The target was a PTS EIIB type-3 domain-containing protein from Lachnospiraceae.

Target sequence: MKRIVLICMSGLSTNLLVNKMKRTAKERGIEAEICAMSELAFTRYEKPTDVLLLGPQVSFRLEEMKQKLCPAGVRVALIEPENFARMDAEAVLQQAMEA

Starting minibinder sequence: SKMLASQLWLIRTLRAILKKHPESTGGIMLIVVELAANASRPMPTDTPEDRRAKRRILRLGGSLARELAKVDPEAVADVLEEVARASQ

Predicted starting complex, target first:
């Protein structure tokens, strides 16, 4: 079970992407737990996280989050803006699943 | 702020993405609406630079929204209806 968290600007676009990612994972038989939350909510989030994906709207946080979380074994990546704009859930899920 | 700079960068990137992927008009419009809503909210901590960045976001977002409506007016209308329903 891979645990994937998206930190994006709150909104309908993020919800649509997450829902598409969940559907894609189910269709492909991929064992993944996928959710989105604010950065503040993430600071209080106590469940183990394998991958943290940043939406392009918060790209300025990328280096800070890498510095904070890589020592804990969390992979941090920026969602490619093209994939986010296209709602390309397969490509975003592939970003999350690559080690 | 760094957030506003990232949002300006994203708007410019979305314009390039629209040219390459006109089928993504609805998704792009949704993002533009969300960026514009954020830029429309004044914050007590806004500096003069923040206010200028927000005005630029609104101008560039509006220009992109008009372009999106030319590319796929039905997709834009659907997004606007969905946004209106989500806000109340």
């Amino acid at each position: 079970m891979k645990r994937i968290v998206l930190i994006c600007m709150s909104g309908l676009s993020t919800n649509l992407l997450v829902n598409k990612m969940k559907r894609t994972a189910k269709e492909r038989g991929i064992e993944a737990e996928i959710c989105a939350m604010s950065e503040l909510a993430f600071t209080r989030y106590e469940k183990p996280t394998d991958v943290l994906l940043l939406g392009p709207q918060v790209s300025f946080r990328l280096e800070e989050m890498k510095q904070k979380l890589c020592p804990a074994g969390v992979r941090v990546a920026l969602i490619e803006p093209e994939n986010f704009a296209r709602m390309d859930a397969e490509a975003v899920l592939q970003q999350a699943m690559e080690a | 702020s760094k957030m506003l700079a990232s949002q300006l960068w994203l708007i410019r990137t979305l314009r390039a993405i629209l040219k390459k992927h006109p089928e993504s008009t609805g998704g792009i419009m949704l993002i533009v609406v969300e960026l514009a809503a954020n830029a429309s909210r004044p914050m007590p901590t806004d500096t003069p630079e923040d206010r200028r960045a927000k005005r630029r976001i609104l101008r560039l977002g509006g220009s992109l929204a008009r372009e999106l409506a030319k590319v796929d007016p039905e997709a834009v209308a659907d997004v606007l209806e969905e946004v209106a329903r989500a806000s109340q």

All structures and effects on binding described here were computed predictions, not laboratory measurements.

## Candidate 1: position 14

Substituting L to Y at position 14, in the binder's first helix, made predicted binding weaker than in the starting design. The leucine had only grazed target A85, whereas the tyrosine lay against target P81 and A85 and hydrogen-bonded to the P81 backbone. Binder I17 and I31 both lost contact with target A85, however, suggesting that the ring made room for itself at its neighbours' expense. The starting sequence remained the working design.

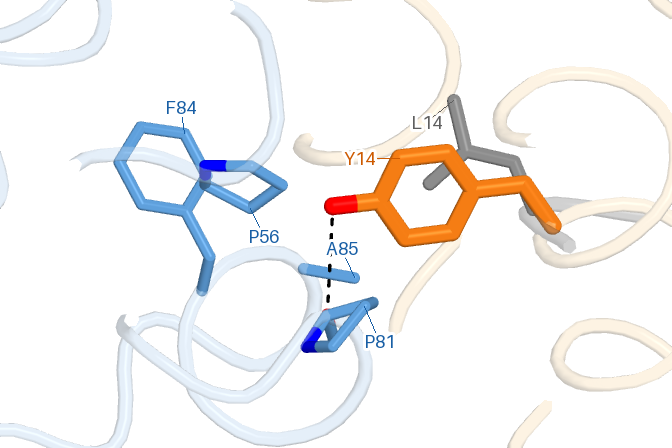
L to Y at position 14, with the old side chain in gray, the new one in orange, and target P56, P81, F84 and A85 in blue. In every panel, a dashed line is a polar contact in that particular model; some don't hold up in repeat predictions, and the text doesn't count them.

## Candidate 2: position 10

With L to V at position 10, also in the first helix, the modelled interaction was about as strong as before. Leucine had reached target P56 and Q57, while the shorter valine reached only P56. The Q57 contact appeared dispensable at this position, but the working design kept its leucine.

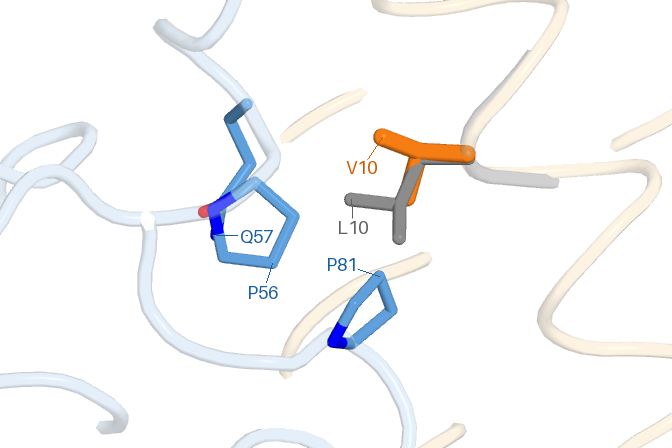
L to V at position 10, beside target P56, Q57 and P81.

## Candidate 3: positions 2 and 24

This candidate combined K to I at position 2 with S to A at position 24, and predicted binding was stronger. In the first helix, isoleucine settled against target F60, which the lysine had scarcely reached. In the following loop, alanine preserved the serine's contact with target R86 and added one with A85, while binder W9 left target P81. Both substitutions placed less polar groups against the target, a plausible benefit, although neither was tested alone. Both entered the working design.

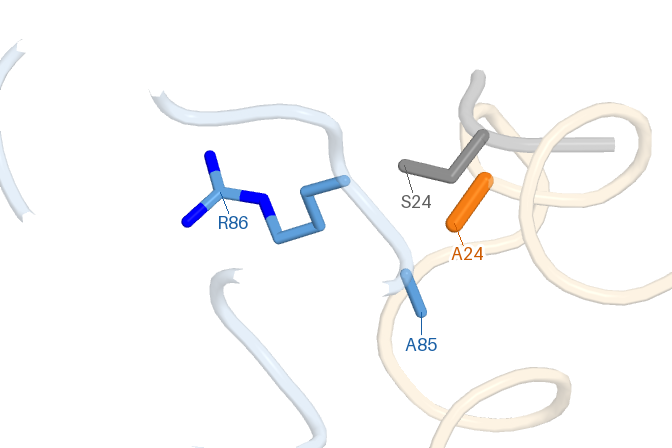
S to A at position 24, beside target A85 and R86.

## Candidate 4: position 30

The modelled interaction got stronger with L to R at position 30, in the second helix. Like the leucine, arginine rested against target L12 and S13, but it also donated a hydrogen bond to the L12 backbone. Binder V33, E34 and V83 gathered around target L12 as well. Arginine's long aliphatic stem and polar tip probably suited a site offering both a nonpolar side chain and an accessible backbone carbonyl. The substitution was carried forward.

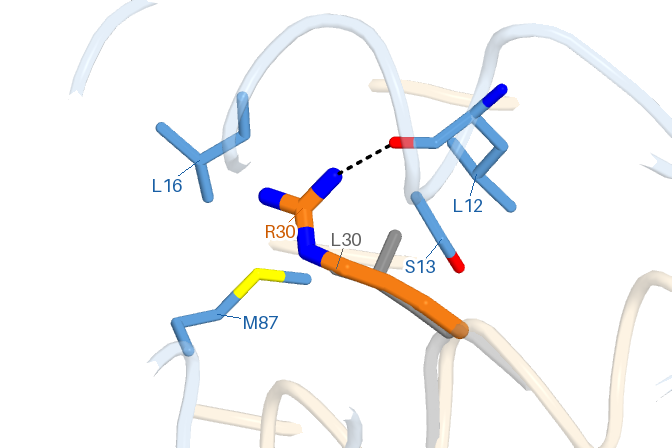
L to R at position 30, with target L12, S13, L16 and M87.

## Candidate 5: position 34

Changing E to D at position 34, in the second helix, weakened predicted binding. Glutamate had hydrogen-bonded to target S10, S13 and Q57, including the S13 backbone. Aspartate kept the bonds to S10 and Q57 and touched target M9, but no longer engaged S13 or L12. Binder R30 and V33 also lost their hold on target L12. Since the charge was unchanged, the likely cause was aspartate's shorter reach. Glutamate was retained.

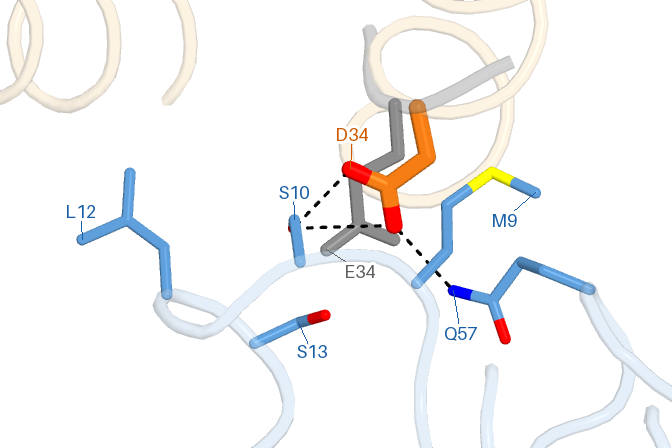
E to D at position 34, among target M9, S10, L12, S13 and Q57.

## Candidate 6: position 31

Predicted binding was essentially unchanged by I to M at position 31. From the second helix, both side chains met target Q57, F84 and A85. The flexible methionine apparently filled this largely nonpolar site about as well as the branched isoleucine, which stayed in the working design.

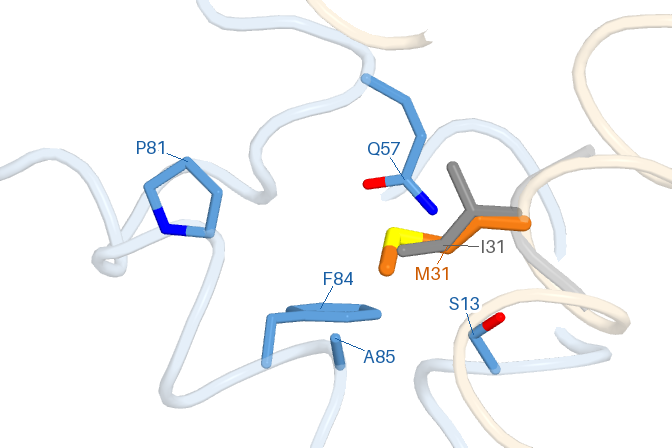
I to M at position 31, with target S13, Q57, P81, F84 and A85.

## Candidate 7: position 35

A turn further along that helix, L to M at position 35 left the modelled interaction at much the same strength. Leucine had touched target M9 and Q57, whereas methionine found no consistent partner. The salt bridge from binder E23 to target R86 disappeared, as did the bond from binder R30 to the target L12 backbone. New hydrogen bonds from binder S6 to target S59 and the F60 backbone may have compensated. The substitution was not adopted.

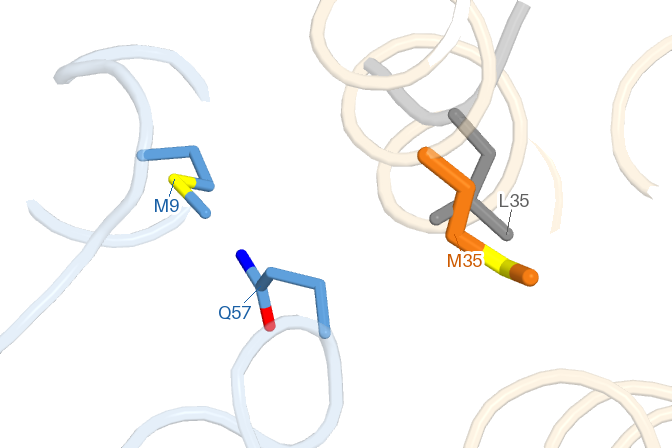
L to M at position 35, near target M9 and Q57.

## Candidate 8: positions 30 and 35

Pairing R to H at position 30 with L to Y at position 35 made predicted binding far weaker. Histidine lay against target L12, S13 and L16 without reproducing arginine's backbone hydrogen bond, and tyrosine gave up the leucine's contacts with target M9 and Q57. Binder V33 also parted from target L12. Two rigid rings may have fitted poorly along the second helix, but their separate costs could not be assigned. Neither was kept.

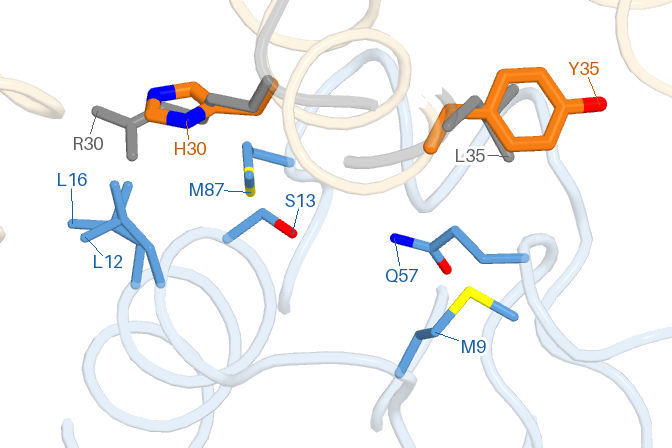
R to H at position 30 and L to Y at position 35, with target M9, L12, S13, L16, Q57 and M87.

## Candidate 9: position 82

In the binder's fourth helix, E to L at position 82 made no appreciable difference to predicted binding. The glutamate had leaned on target L12, which the leucine only brushed. A more hydrophobic side chain thus did not guarantee closer packing, even beside a nonpolar partner. The working design was unchanged.

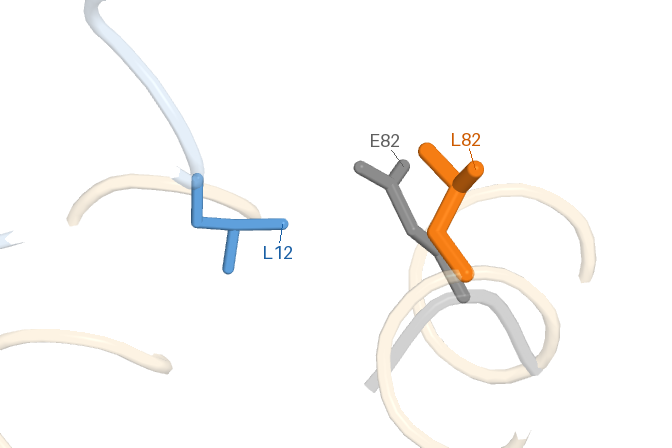
E to L at binder position 82, beside target L12.

## Candidate 10: position 30

The modelled interaction got weaker with R to G at position 30. Glycine lost the arginine's packing and hydrogen bond at target L12, leaving only a glancing contact with S13. Binder V33 and E34 also stopped packing against target L12, suggesting that arginine had helped seat this whole stretch of helix. It remained in the working design.

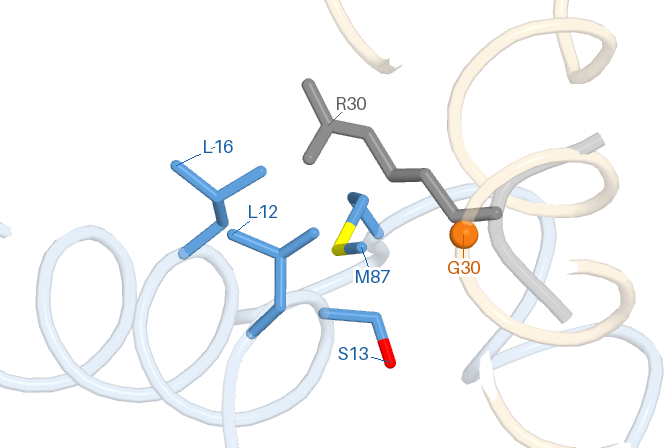
R to G at position 30, with target L12, S13, L16 and M87.

## Candidate 11: positions 17 and 21

When I to N at position 17 accompanied H to W at position 21, predicted binding was much weaker. The isoleucine, in the first helix, had covered target P81, E82 and A85, but asparagine made no lasting contact. In the adjoining loop, tryptophan still touched target E82 but lacked the histidine's hydrogen bond to it and its contact with target R86. The salt bridge from binder K20 to target E82 also broke. Losing nonpolar and polar contacts on the same target helix probably explained the large effect, and both substitutions were set aside.

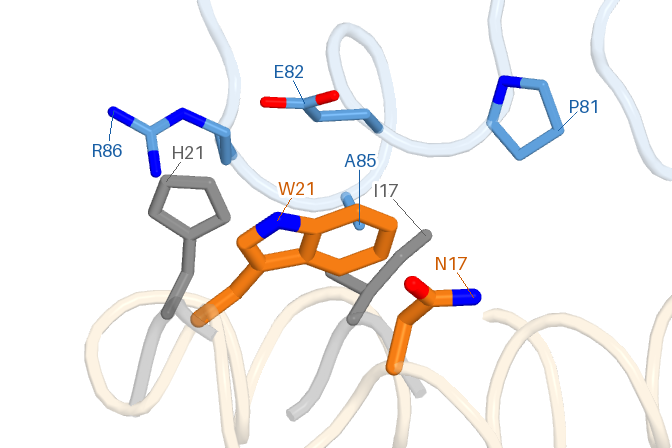
I to N at position 17 and H to W at position 21, with target P81, E82, A85 and R86.

## Candidate 12: position 7

Substituting Q to H at position 7, in the first helix, strengthened the modelled interaction. Glutamine had merely skimmed target M9 and Q57. Histidine pressed against M9 and hydrogen-bonded to the Q57 backbone, and binder I2 made contact with target F60. The imidazole ring seemed well matched to this site, supplying a flat packing surface and a hydrogen-bonding edge in one compact group. It joined the working design.

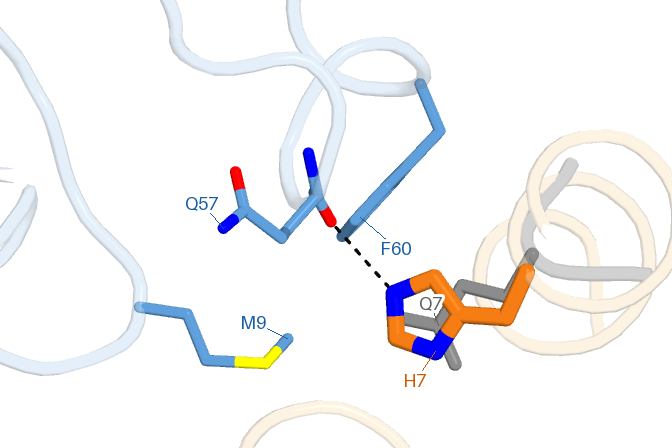
Q to H at position 7, beside target M9, Q57 and F60.

## Candidate 13: positions 21 and 31

Together, H to Q at position 21 and I to W at position 31 left predicted binding far weaker. Histidine had engaged target E82 and R86, and isoleucine target Q57, F84 and A85. The altered binder could not be placed reliably on the target, so its contacts were unknown. Tryptophan may have been too bulky for a site that had accepted methionine, but losing the histidine could also have mattered. Neither substitution was carried forward.

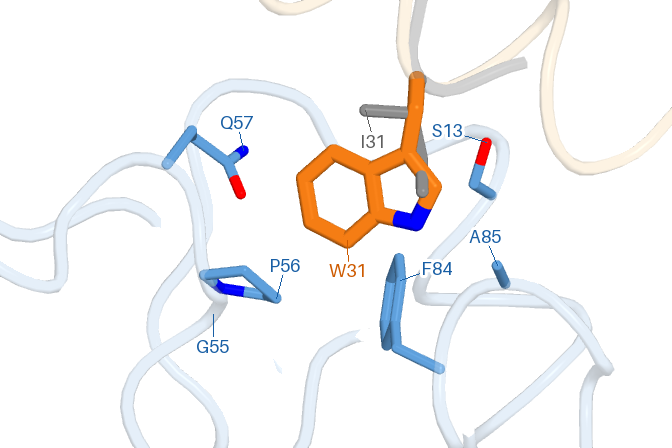
I to W at position 31, with target S13, G55, P56, Q57, F84 and A85.

## Candidate 14: positions 6 and 30

This candidate carried S to A at position 6 and R to M at position 30, and its modelled interaction was weaker. Alanine, in the first helix, made closer contact with target F60 than serine had. Methionine covered target L12, S13 and L16 but could not donate arginine's hydrogen bond, and binder V33 and E34 slipped off target L12. The resemblance to the glycine candidate pointed to position 30, without excluding an effect of the alanine. The working design stayed as it was.

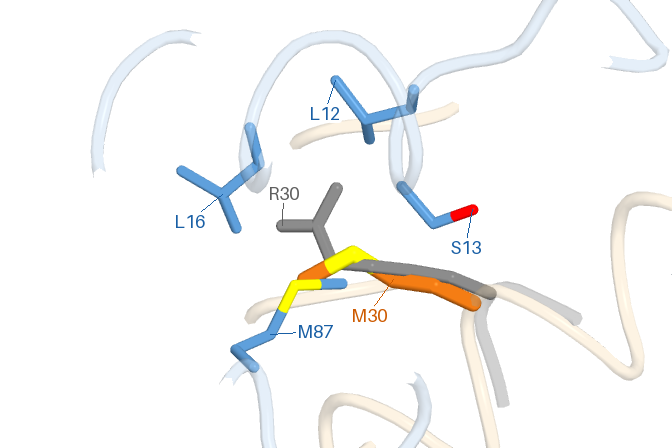
R to M at position 30, with target L12, S13, L16 and M87.

## Candidate 15: position 3

Predicted binding held about level after M to A at position 3, near the start of the first helix. Alanine still touched target F60, as methionine had, and binder S6 joined it there. A long side chain appeared unnecessary for this contact, though methionine was retained.

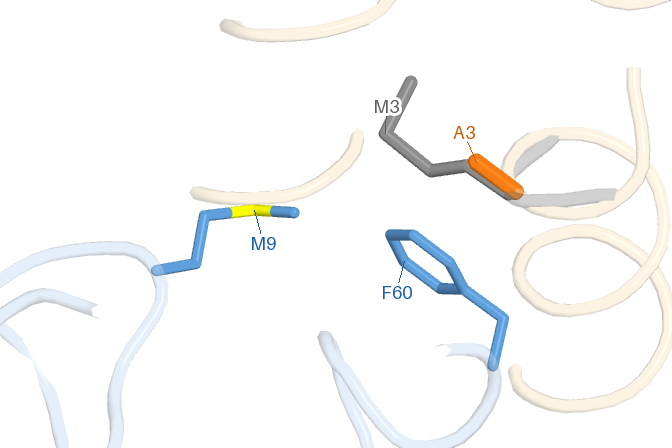
M to A at position 3, near target M9 and F60.

## Candidate 16: position 17

Made on its own, I to N at position 17 weakened the modelled interaction. Asparagine touched target E82 but lost the isoleucine's contacts with P81 and A85, whose nonpolar surfaces were presumably poor partners for an amide. The decline was smaller than in candidate 11, suggesting that tryptophan at position 21 had added to that loss, although the working design had since changed at position 7. Isoleucine was kept.

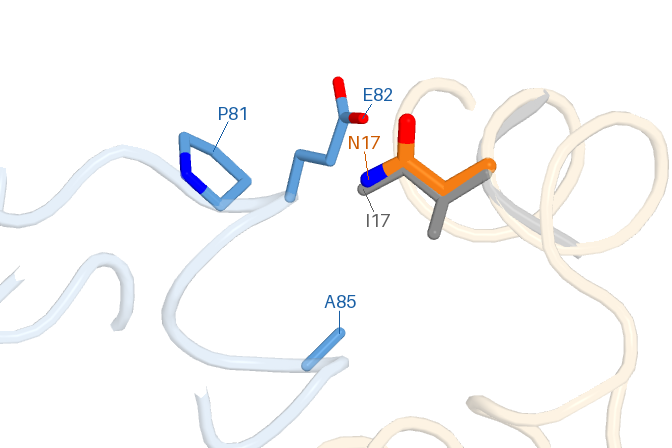
I to N at position 17, beside target P81, E82 and A85.

## Candidate 17: position 3

With M to T at position 3, predicted binding was weaker. Threonine preserved the contact with target F60. Elsewhere, binder S6 gained a hydrogen bond to target S59, and binder R30 lost its bond to the target L12 backbone. A similar exchange had carried no net cost in candidate 7, so the contacts did not readily explain the result. Threonine suits a helix less well than methionine or alanine, which may have contributed. It was not adopted.

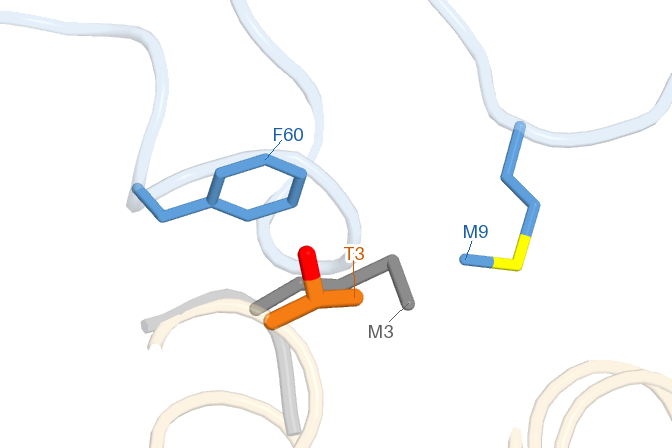
M to T at position 3, near target M9 and F60.

## The resulting design and the target's preferences

Candidate 12 was the best overall, with far stronger predicted binding than the starting design and a confidently modelled interface. It carried K to I at position 2, Q to H at position 7, S to A at position 24 and L to R at position 30.

Final sequence: SIMLASHLWLIRTLRAILKKHPEATGGIMRIVVELAANASRPMPTDTPEDRRAKRRILRLGGSLARELAKVDPEAVADVLEEVARASQ

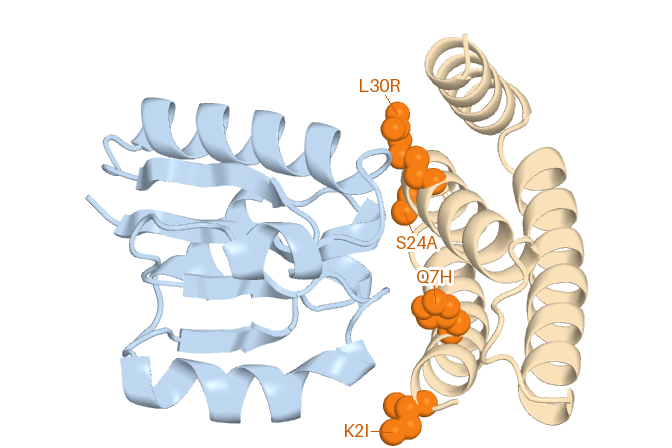
The whole final complex, with the target in pale blue, the binder in pale orange, and side chains that differ from the start as orange spheres.

The predictions favored a binder that combined nonpolar packing with hydrogen bonds to the target's backbone. Binder H7 did this at target M9 and Q57, binder R30 at target L12, and binder E34 around target S10 and S13. Long polar side chains were preferred at positions 30 and 34, and every candidate seen to lose the neighbouring contact between binder V33 and target L12 had weaker predicted binding.

Along target P81 to R86, the models favored medium-sized hydrophobic residues at binder positions 17 and 31, with binder K20 and H21 as polar partners for target E82. Binder I2 beside target F60 and binder A24 beside target R86 were favored as a pair. There was latitude for alanine at binder position 3, valine at 10, methionine at 31 or 35, and leucine at 82.

The predictions argued against tyrosine at binder position 14, asparagine at 17, glycine at 30, aspartate at 34 and threonine at 3. Large aromatic residues at 21, 31 and 35, and histidine or methionine at 30, were also disfavored, though only as parts of paired substitutions.